# A three-helix minibinder on a DUF3365 domain

The binder covers a surface where the target's helices offer mostly nonpolar side chains, bordered by strands, loops and charged residues. The target is a DUF3365 domain-containing protein from Rhodospirillales, possibly just one domain of it.

Target sequence: MLKGVMTGLLFGCLAASPAMAQDMEALKGEAKNVMMKFGGALKGELKAGMEAGGPVNAIGVCNEKAPAIAAKVSGETGWTVRRTSHKLRNPASAPDALEQKVLQTFLDRIAKGEAAADLAFATVVEENGKKTFRFIKAIPTEELCLNCHGEKLNPEVVAKLDKVYPGDKARGFKPGEMRGVFTLSKPL

Starting binder, 68 residues: SSLSSEFIDEMIDLGVRIFEALMGADDDDGDASKEYKELMKEFEEKAEKAGNEEAKLLFIAAMEFFFQ

The two are predicted to dock like this:
């Protein structure tokens, strides 16, 4: 009698069910496909920027074009695609309450030795009876980037980069640190 | 640019593959995490093998584009 009742309740309570996990996996897959569409659009602009004036020009094109590309992909897919950070480059990109919590959680996990590149978070939030899927992916600072910079980068190249990113407070990242997150949402 | 169009295209395509692997990497997918690390190593090695400042700047430009 007791075992039968507990078995039913345990299955109900412990079934964060295979079906619910599959729904989350499908939504994560859709988020990744949206980001592939975003990456494809960025690829075209990077190539055009390289052809028009080389890599310094391409960096400037990134600053100019990426927000418009994110907006276009968002309009085409019905998702919202954004970038945010714990160290903002653009104040208009400030994190919301969920993003602030996830950023702090990711920072804590990295401090404990987890790789930033492996960090992702997915959840469904509900407000006023409306459900939204949220997907948040950490953006790493790779040690390889620092190796390519070296100690002896041309000062004129550094000055150009500084002009393209004026007021950038997101500098001084060390290898293994998180630069910020991609943050995606879809109304369900 | 001292870089061939073919080299630029190859490196940009590699940057796209790095970005795709990053988006797949999480706690539950060690294969995507491994692929990300392998592709990053390949990108760096190709930029270093080219042996000039413009190849290093292409690496930086691709990372800024995809990782913002």
């Amino acid at each position: 009698m007791l075992k039968g009742v507990m078995t039913g309740l345990l299955f109900g309570c412990l079934a964060a069910s295979p079906a619910m996990a599959q729904d989350m996996e499908a939504l994560k897959g859709e988020a990744k496909n949206v980001m592939m569409k975003f990456g494809g659009a960025l690829k075209g602009e990077l190539k055009a920027g390289m052809e028009a004036g080389g890599p310094v020009n391409a960096i400037g094109v990134c600053n100019e074009k990426a927000p418009a590309i994110a907006a276009k992909v968002s309009g085409e897919t019905g998702w919202t695609v954004r970038r945010t950070s714990h160290k903002l480059r653009n104040p208009a990109s400030a994190p919301d309450a969920l993003e602030q919590k996830v950023l702090q959680t990711f920072l804590d996990r990295i401090a404990k030795g987890e790789a930033a590149a492996d960090l992702a978070f997915a959840t469904v939030v509900e407000e006023n009876g409306k459900k939204t899927f949220r997907f948040i992916k950490a953006i790493p600072t790779e040690e390889l980037c620092l190796n390519c910079h070296g100690e002896k980068l041309n000062p004129e190249v550094v000055a150009k980069l500084d002009k393209v990113y004026p007021g950038d407070k997101a500098r001084g990242f060390k290898p293994g640190e998180m630069r910020g997150v991609f943050t995606l949402s879809k109304p369900l | 640019s001292s870089l061939s169009s073919e080299f630029i295209d190859e490196m940009i395509d590699l940057g796209v593959r790095i970005f795709e692997a990053l988006m797949g990497a999480d706690d539950d997918d060690g294969d995507a995490s491994k692929e990300y690390k392998e592709l990053m190593k390949e990108f760096e090695e190709k930029a270093e093998k080219a042996g000039n400042e413009e190849a290093k700047l292409l690496f930086i430009a691709a990372m800024e584009f995809f990782f913002q």

All structures and binding changes here are computational predictions, not observations. Each mutant is built on, and compared with, the best design so far, called the reference. Swaps are always in the binder.

## Helices 1 and 3 against the target's helices

Phe19Ala replaces a helix 1 ring that rests on target Met35, Gly39 and Phe182. Calculations indicate that the swap disfavors complex formation. Alanine keeps no steady contact, probably because a methyl group cannot fill this nonpolar site.

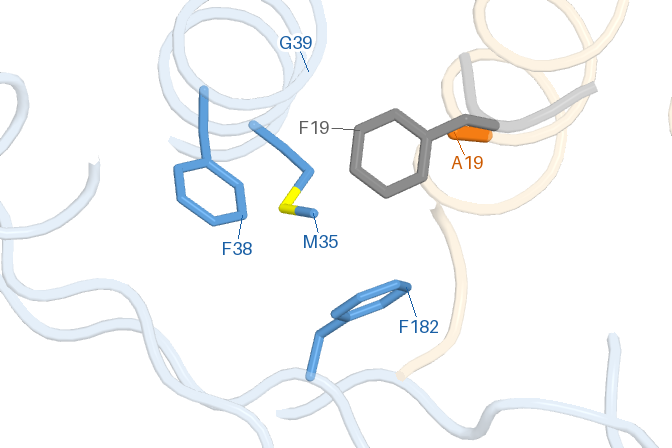
Phe19Ala near target Met35, Gly39 and Phe182, with the old side chain gray, the new one orange and target residues blue. These views use one predicted model apiece and draw its polar contacts as dashes; the discussion ignores those that don't recur across predictions.

Glu54Gln/Lys56Glu/Phe65Ile alters helix 3. Glu54 touches target Pro55, Lys56 has no steady partner, and Phe65 nestles among target Leu42, Glu45, Leu46, Ala58, Val61 and Cys62. Relative to the reference, predicted binding deteriorates sharply. Ile65 keeps only Leu42, Leu46 and Cys62, while the other new residues merely graze the target. Lost ring packing is plausible, but the swaps cannot be separated here.

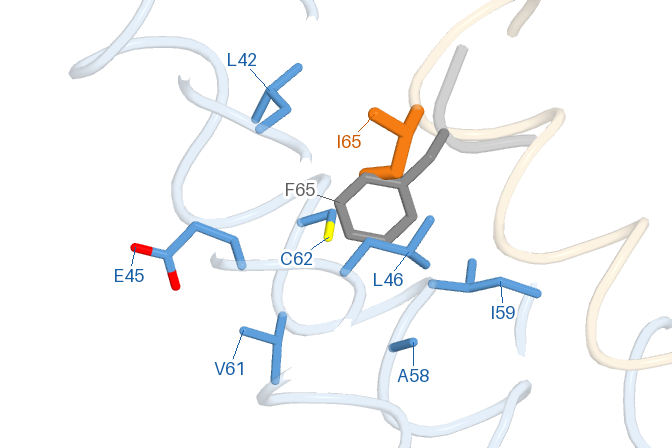
Phe65Ile near target Leu42, Leu46 and Cys62.

Phe19Pro again removes the ring lying on target Met35, Gly39 and Phe182. With proline introduced, modelled affinity falls. Only the Phe182 contact survives. Proline can distort helices, but missing bulk would explain both this result and alanine's.

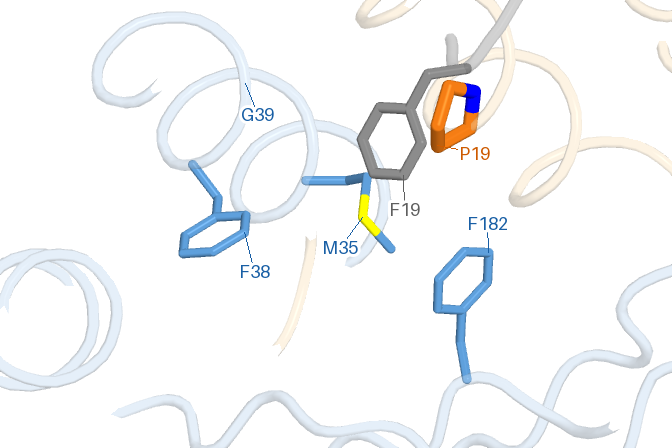
Phe19Pro near target Met35, Gly39 and Phe182.

Leu58Phe enlarges a helix 3 residue that leans on target Met50. The model indicates that this disfavors binding. The ring still meets Met50 and finds no further partner, so the contacts offer no clear explanation.

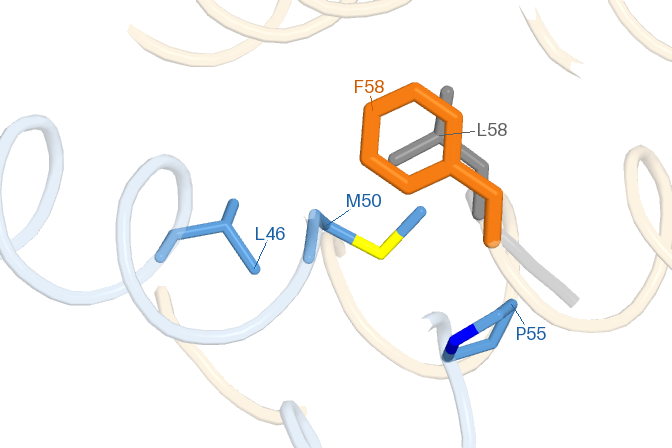
Leu58Phe near target Leu46, Met50 and Pro55.

## The start of helix 3

Glu53Ile replaces an acid that brushes target Leu153 and Asn154. Against the reference, computed binding deteriorates. Isoleucine makes no steady contact; a branched nonpolar group may suit this edge poorly.

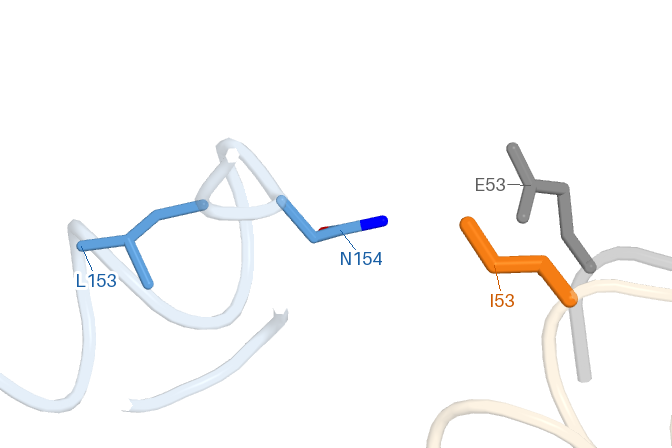
Glu53Ile near target Leu153 and Asn154.

Leu57Phe changes a side chain seated against target Pro55 and Val157. With the ring in place, predicted affinity drops. Both contacts disappear, suggesting that flexible leucine fits where a flat, larger group cannot.

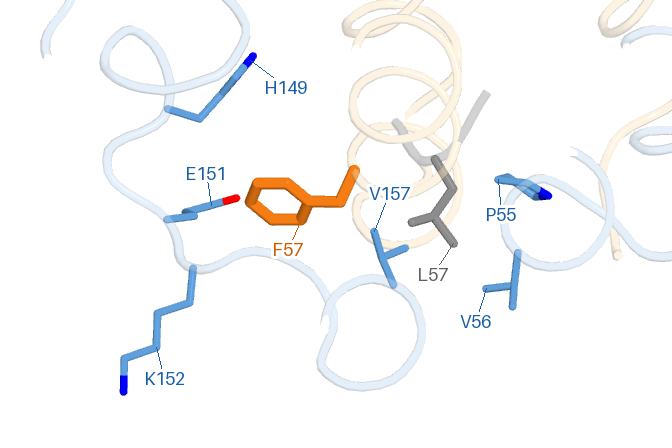
Leu57Phe near target Pro55 and Val157.

## The binder's C-terminal end

Phe65Glu puts a charge in place of the ring held by target Leu42, Leu46, Ala58 and their neighbors. Calculations indicate that it strongly disfavors the complex. Glutamate touches only target Ile59 and Cys62. It probably sacrifices packing and pays to shed water in a largely nonpolar pocket.

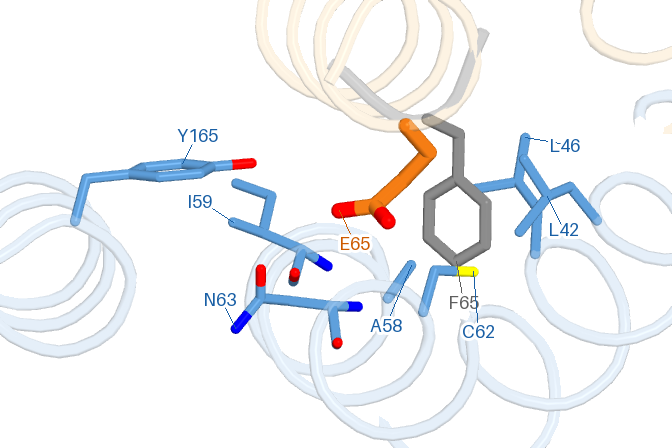
Phe65Glu near target Leu46, Ile59 and Cys62.

Glu64Asp shortens an acid that forms salt bridges with target Arg89 and Arg179. Predicted binding deteriorates relative to the reference. Aspartate loses both bridges, instead touching and hydrogen-bonding to target Tyr165. The charge is unchanged, so reach is the likely issue.

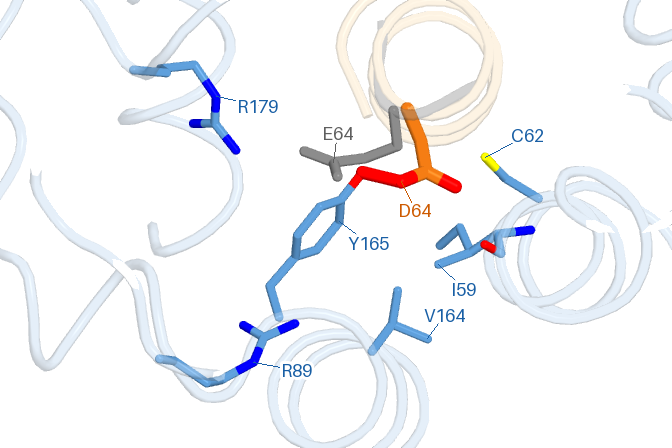
Glu64Asp near target Arg89, Tyr165 and Arg179.

Glu48Lys/Lys56Glu/Phe65Ile reverses two charges lacking steady target partners, in helices 2 and 3, and replaces the pocket-filling ring. With these swaps, modelled affinity falls. Lys48 skims target Leu144, Glu56 stays unpartnered, and Ile65 reaches target Leu42, Leu46, Ala58 and Cys62 but misses Glu45 and Val61. Poorer pocket filling may contribute, though no swap is isolated.

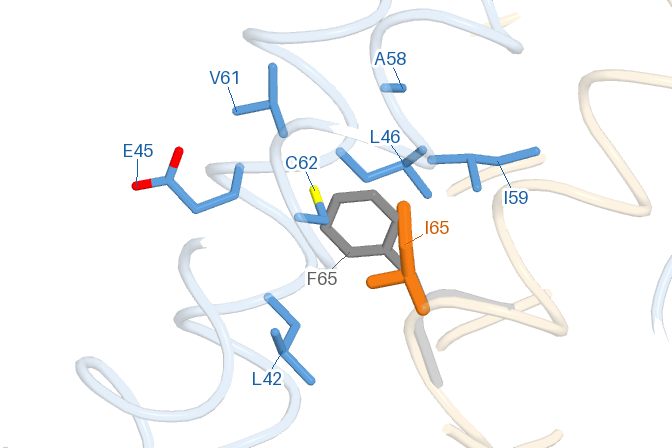
Phe65Ile near target Leu42, Leu46, Ala58 and Cys62.

Phe66Glu removes the neighboring ring, which covers target Gly39, Leu42 and Lys43. The model indicates that this disfavors complex formation. Glutamate finds no steady partner, not even Lys43, and the binder shifts position. The ring probably helps seat it on this helix.

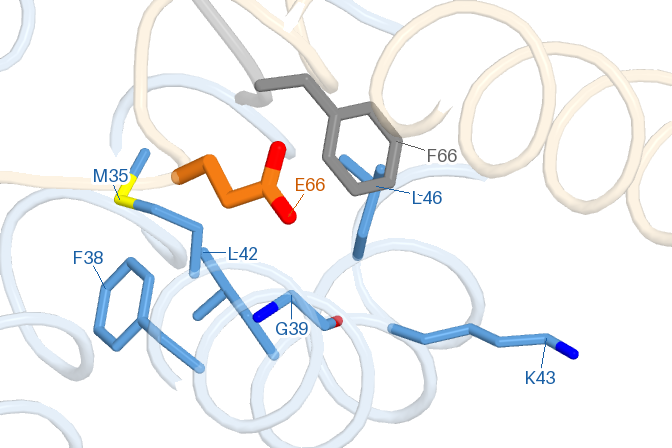
Phe66Glu near target Gly39, Leu42 and Lys43.

## Polar positions on helices 1 and 3

Glu20Asn shortens and neutralizes a helix 1 residue lying against target Met36. Relative to the reference, predicted binding improves, and this mutant takes its place. Asparagine still touches Met36. Elsewhere, binder Phe19, Glu53 and Leu57 gain target Phe38, Asn154 and Leu153 respectively, while binder Phe65 loses some packing. A neutral amide may sit more comfortably beside methionine, though the contacts do not settle the cause.

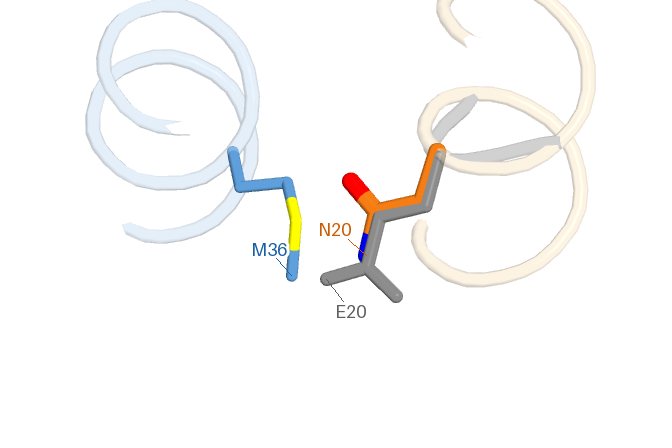
Glu20Asn near target Met36.

Glu53Leu replaces an acid that now rests on target Leu153 and Asn154 and hydrogen-bonds to the Asn154 backbone. With leucine introduced, computed affinity falls steeply. Leucine scarcely reaches Asn154 and cannot form that bond. Together with the isoleucine result, this suggests that the position needs a polar side chain.

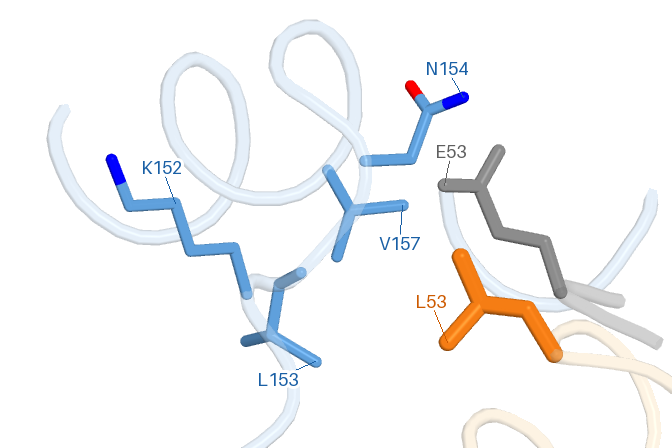
Glu53Leu near target Leu153 and Asn154.

Phe7Tyr/Val16Glu/Glu64Gln spans helices 1 and 3. Phe7 has no steady target contact, and Val16 touches target Lys43. Glu64 now bonds to target Tyr165 and Arg179 but also lies near the like-charged Asp168. Calculations indicate that the combination favors complex formation, so it becomes the reference, retaining Asn20. Tyr7 stays off the interface, Glu16 adds a salt bridge to Lys43, and Gln64 lies against target Cys62 and Tyr165. The new ion pair could help, as could removing repulsion while keeping glutamate's length, but neither is tested alone.

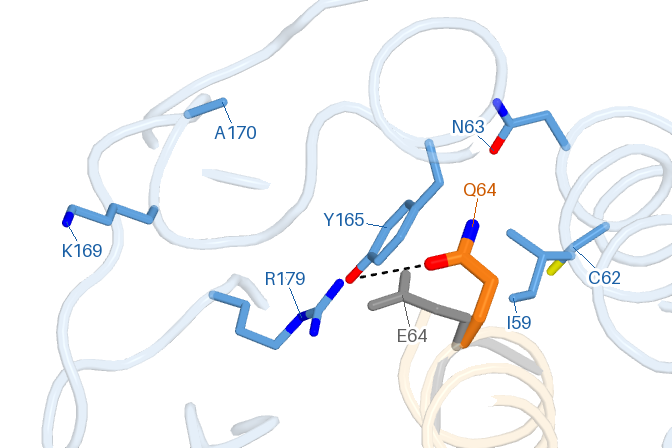
Glu64Gln near target Cys62, Tyr165 and Arg179.

## Helix 2, the loop and the packing face of helix 3

Met40Arg/Lys56Leu/Ala61Glu changes three contacts. Met40, in helix 2, touches target Glu142; Lys56 now hydrogen-bonds to the backbone of target Glu151; and Ala61 sits against target Ile59. Compared with the reference, predicted binding deteriorates greatly, and the mutant is dropped. Arg40 pairs with Glu142, Leu56 trades its bond for packing on target Leu144 and Leu153, and Glu61 presses against target Leu46, Ala58 and Ile59, forming hydrogen bonds nearby. The binder shifts, perhaps because a large charged group crowds alanine's space, although any of the swaps could contribute.

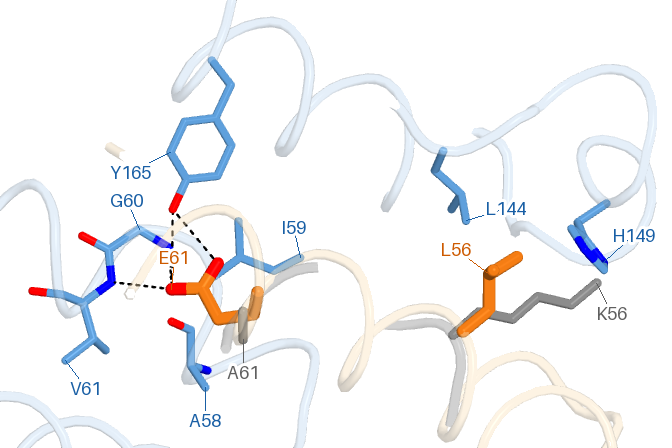
Ala61Glu and Lys56Leu near target Ala58, Ile59 and Leu144.

Ala25Thr/Phe65Leu/Phe66Met alters a loop residue whose backbone bonds to target Lys137, along with both adjacent rings in helix 3. Phe65 now contacts target Glu45, Leu46, Ala58 and Cys62, while Phe66 covers Gly39, Leu42 and Lys43. With these swaps, modelled affinity falls sharply. Thr25 hydrogen-bonds to Lys137 and the target's Ala117 backbone, but Leu65 touches only Leu42 and Met66 has no steady contact. Lost aromatic packing is a likely, though unisolated, cause.

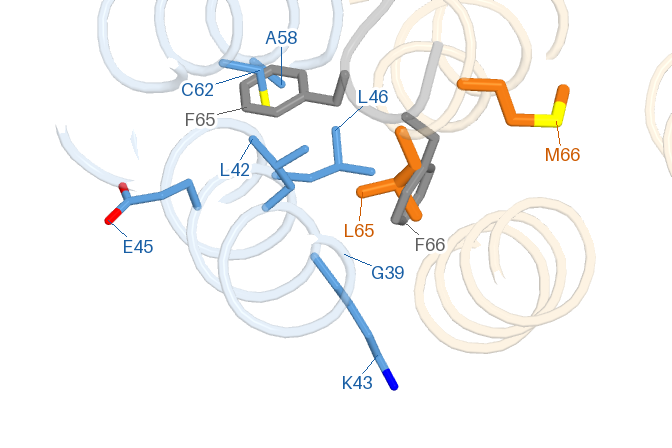
Phe65Leu and Phe66Met near target Leu42, Lys43 and Leu46.

Phe65Ile, this time alone, replaces the ring against target Glu45, Leu46, Ala58 and Cys62. Calculations indicate that it disfavors the complex. Isoleucine keeps Leu46 and Cys62 and picks up target Leu42 and Ile59, but loses Glu45 and Ala58. Being nonpolar is apparently insufficient: phenylalanine's size and shape seem to matter.

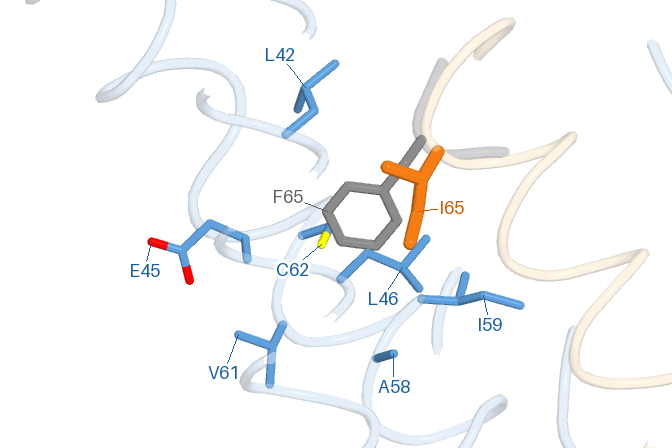
Phe65Ile near target Glu45, Leu46, Ala58 and Cys62.

## What the surface asks of a binder

The best design carries Phe7Tyr/Val16Glu/Glu20Asn/Glu64Gln. It is predicted to bind far better than the starting design, with a confidently modelled interface.

Final binder: SSLSSEYIDEMIDLGERIFNALMGADDDDGDASKEYKELMKEFEEKAEKAGNEEAKLLFIAAMQFFFQ

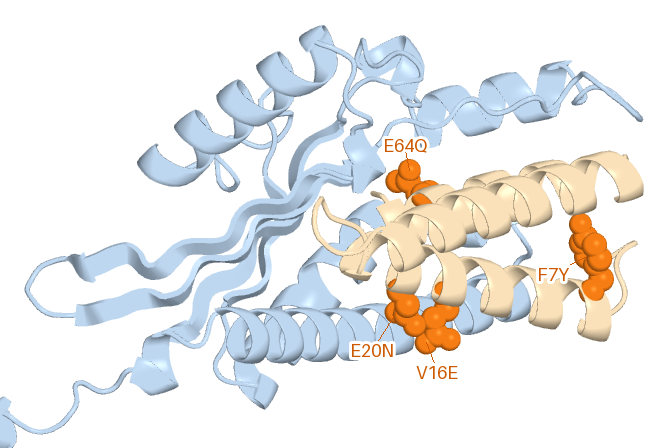
The final complex, with the target pale blue, the binder pale orange and side chains that differ from the start as orange spheres.

The predictions favor phenylalanine at three binder positions: 19 against target Met35 and Phe182, 65 in the pocket by Leu46 and Cys62, and 66 across Gly39 and Leu42. They prefer leucine to phenylalanine at 57 and 58, glutamate at 53 beside the target's Asn154 backbone, and neutral asparagine at 20. Evidence from combined swaps also supports, less firmly, an acid at 16 facing target Lys43, glutamine at 64 and a small residue at 61.

The predictions argue against shrinking the aromatic anchors or replacing them with acids, shortening position 64 to aspartate, and making position 53 nonpolar.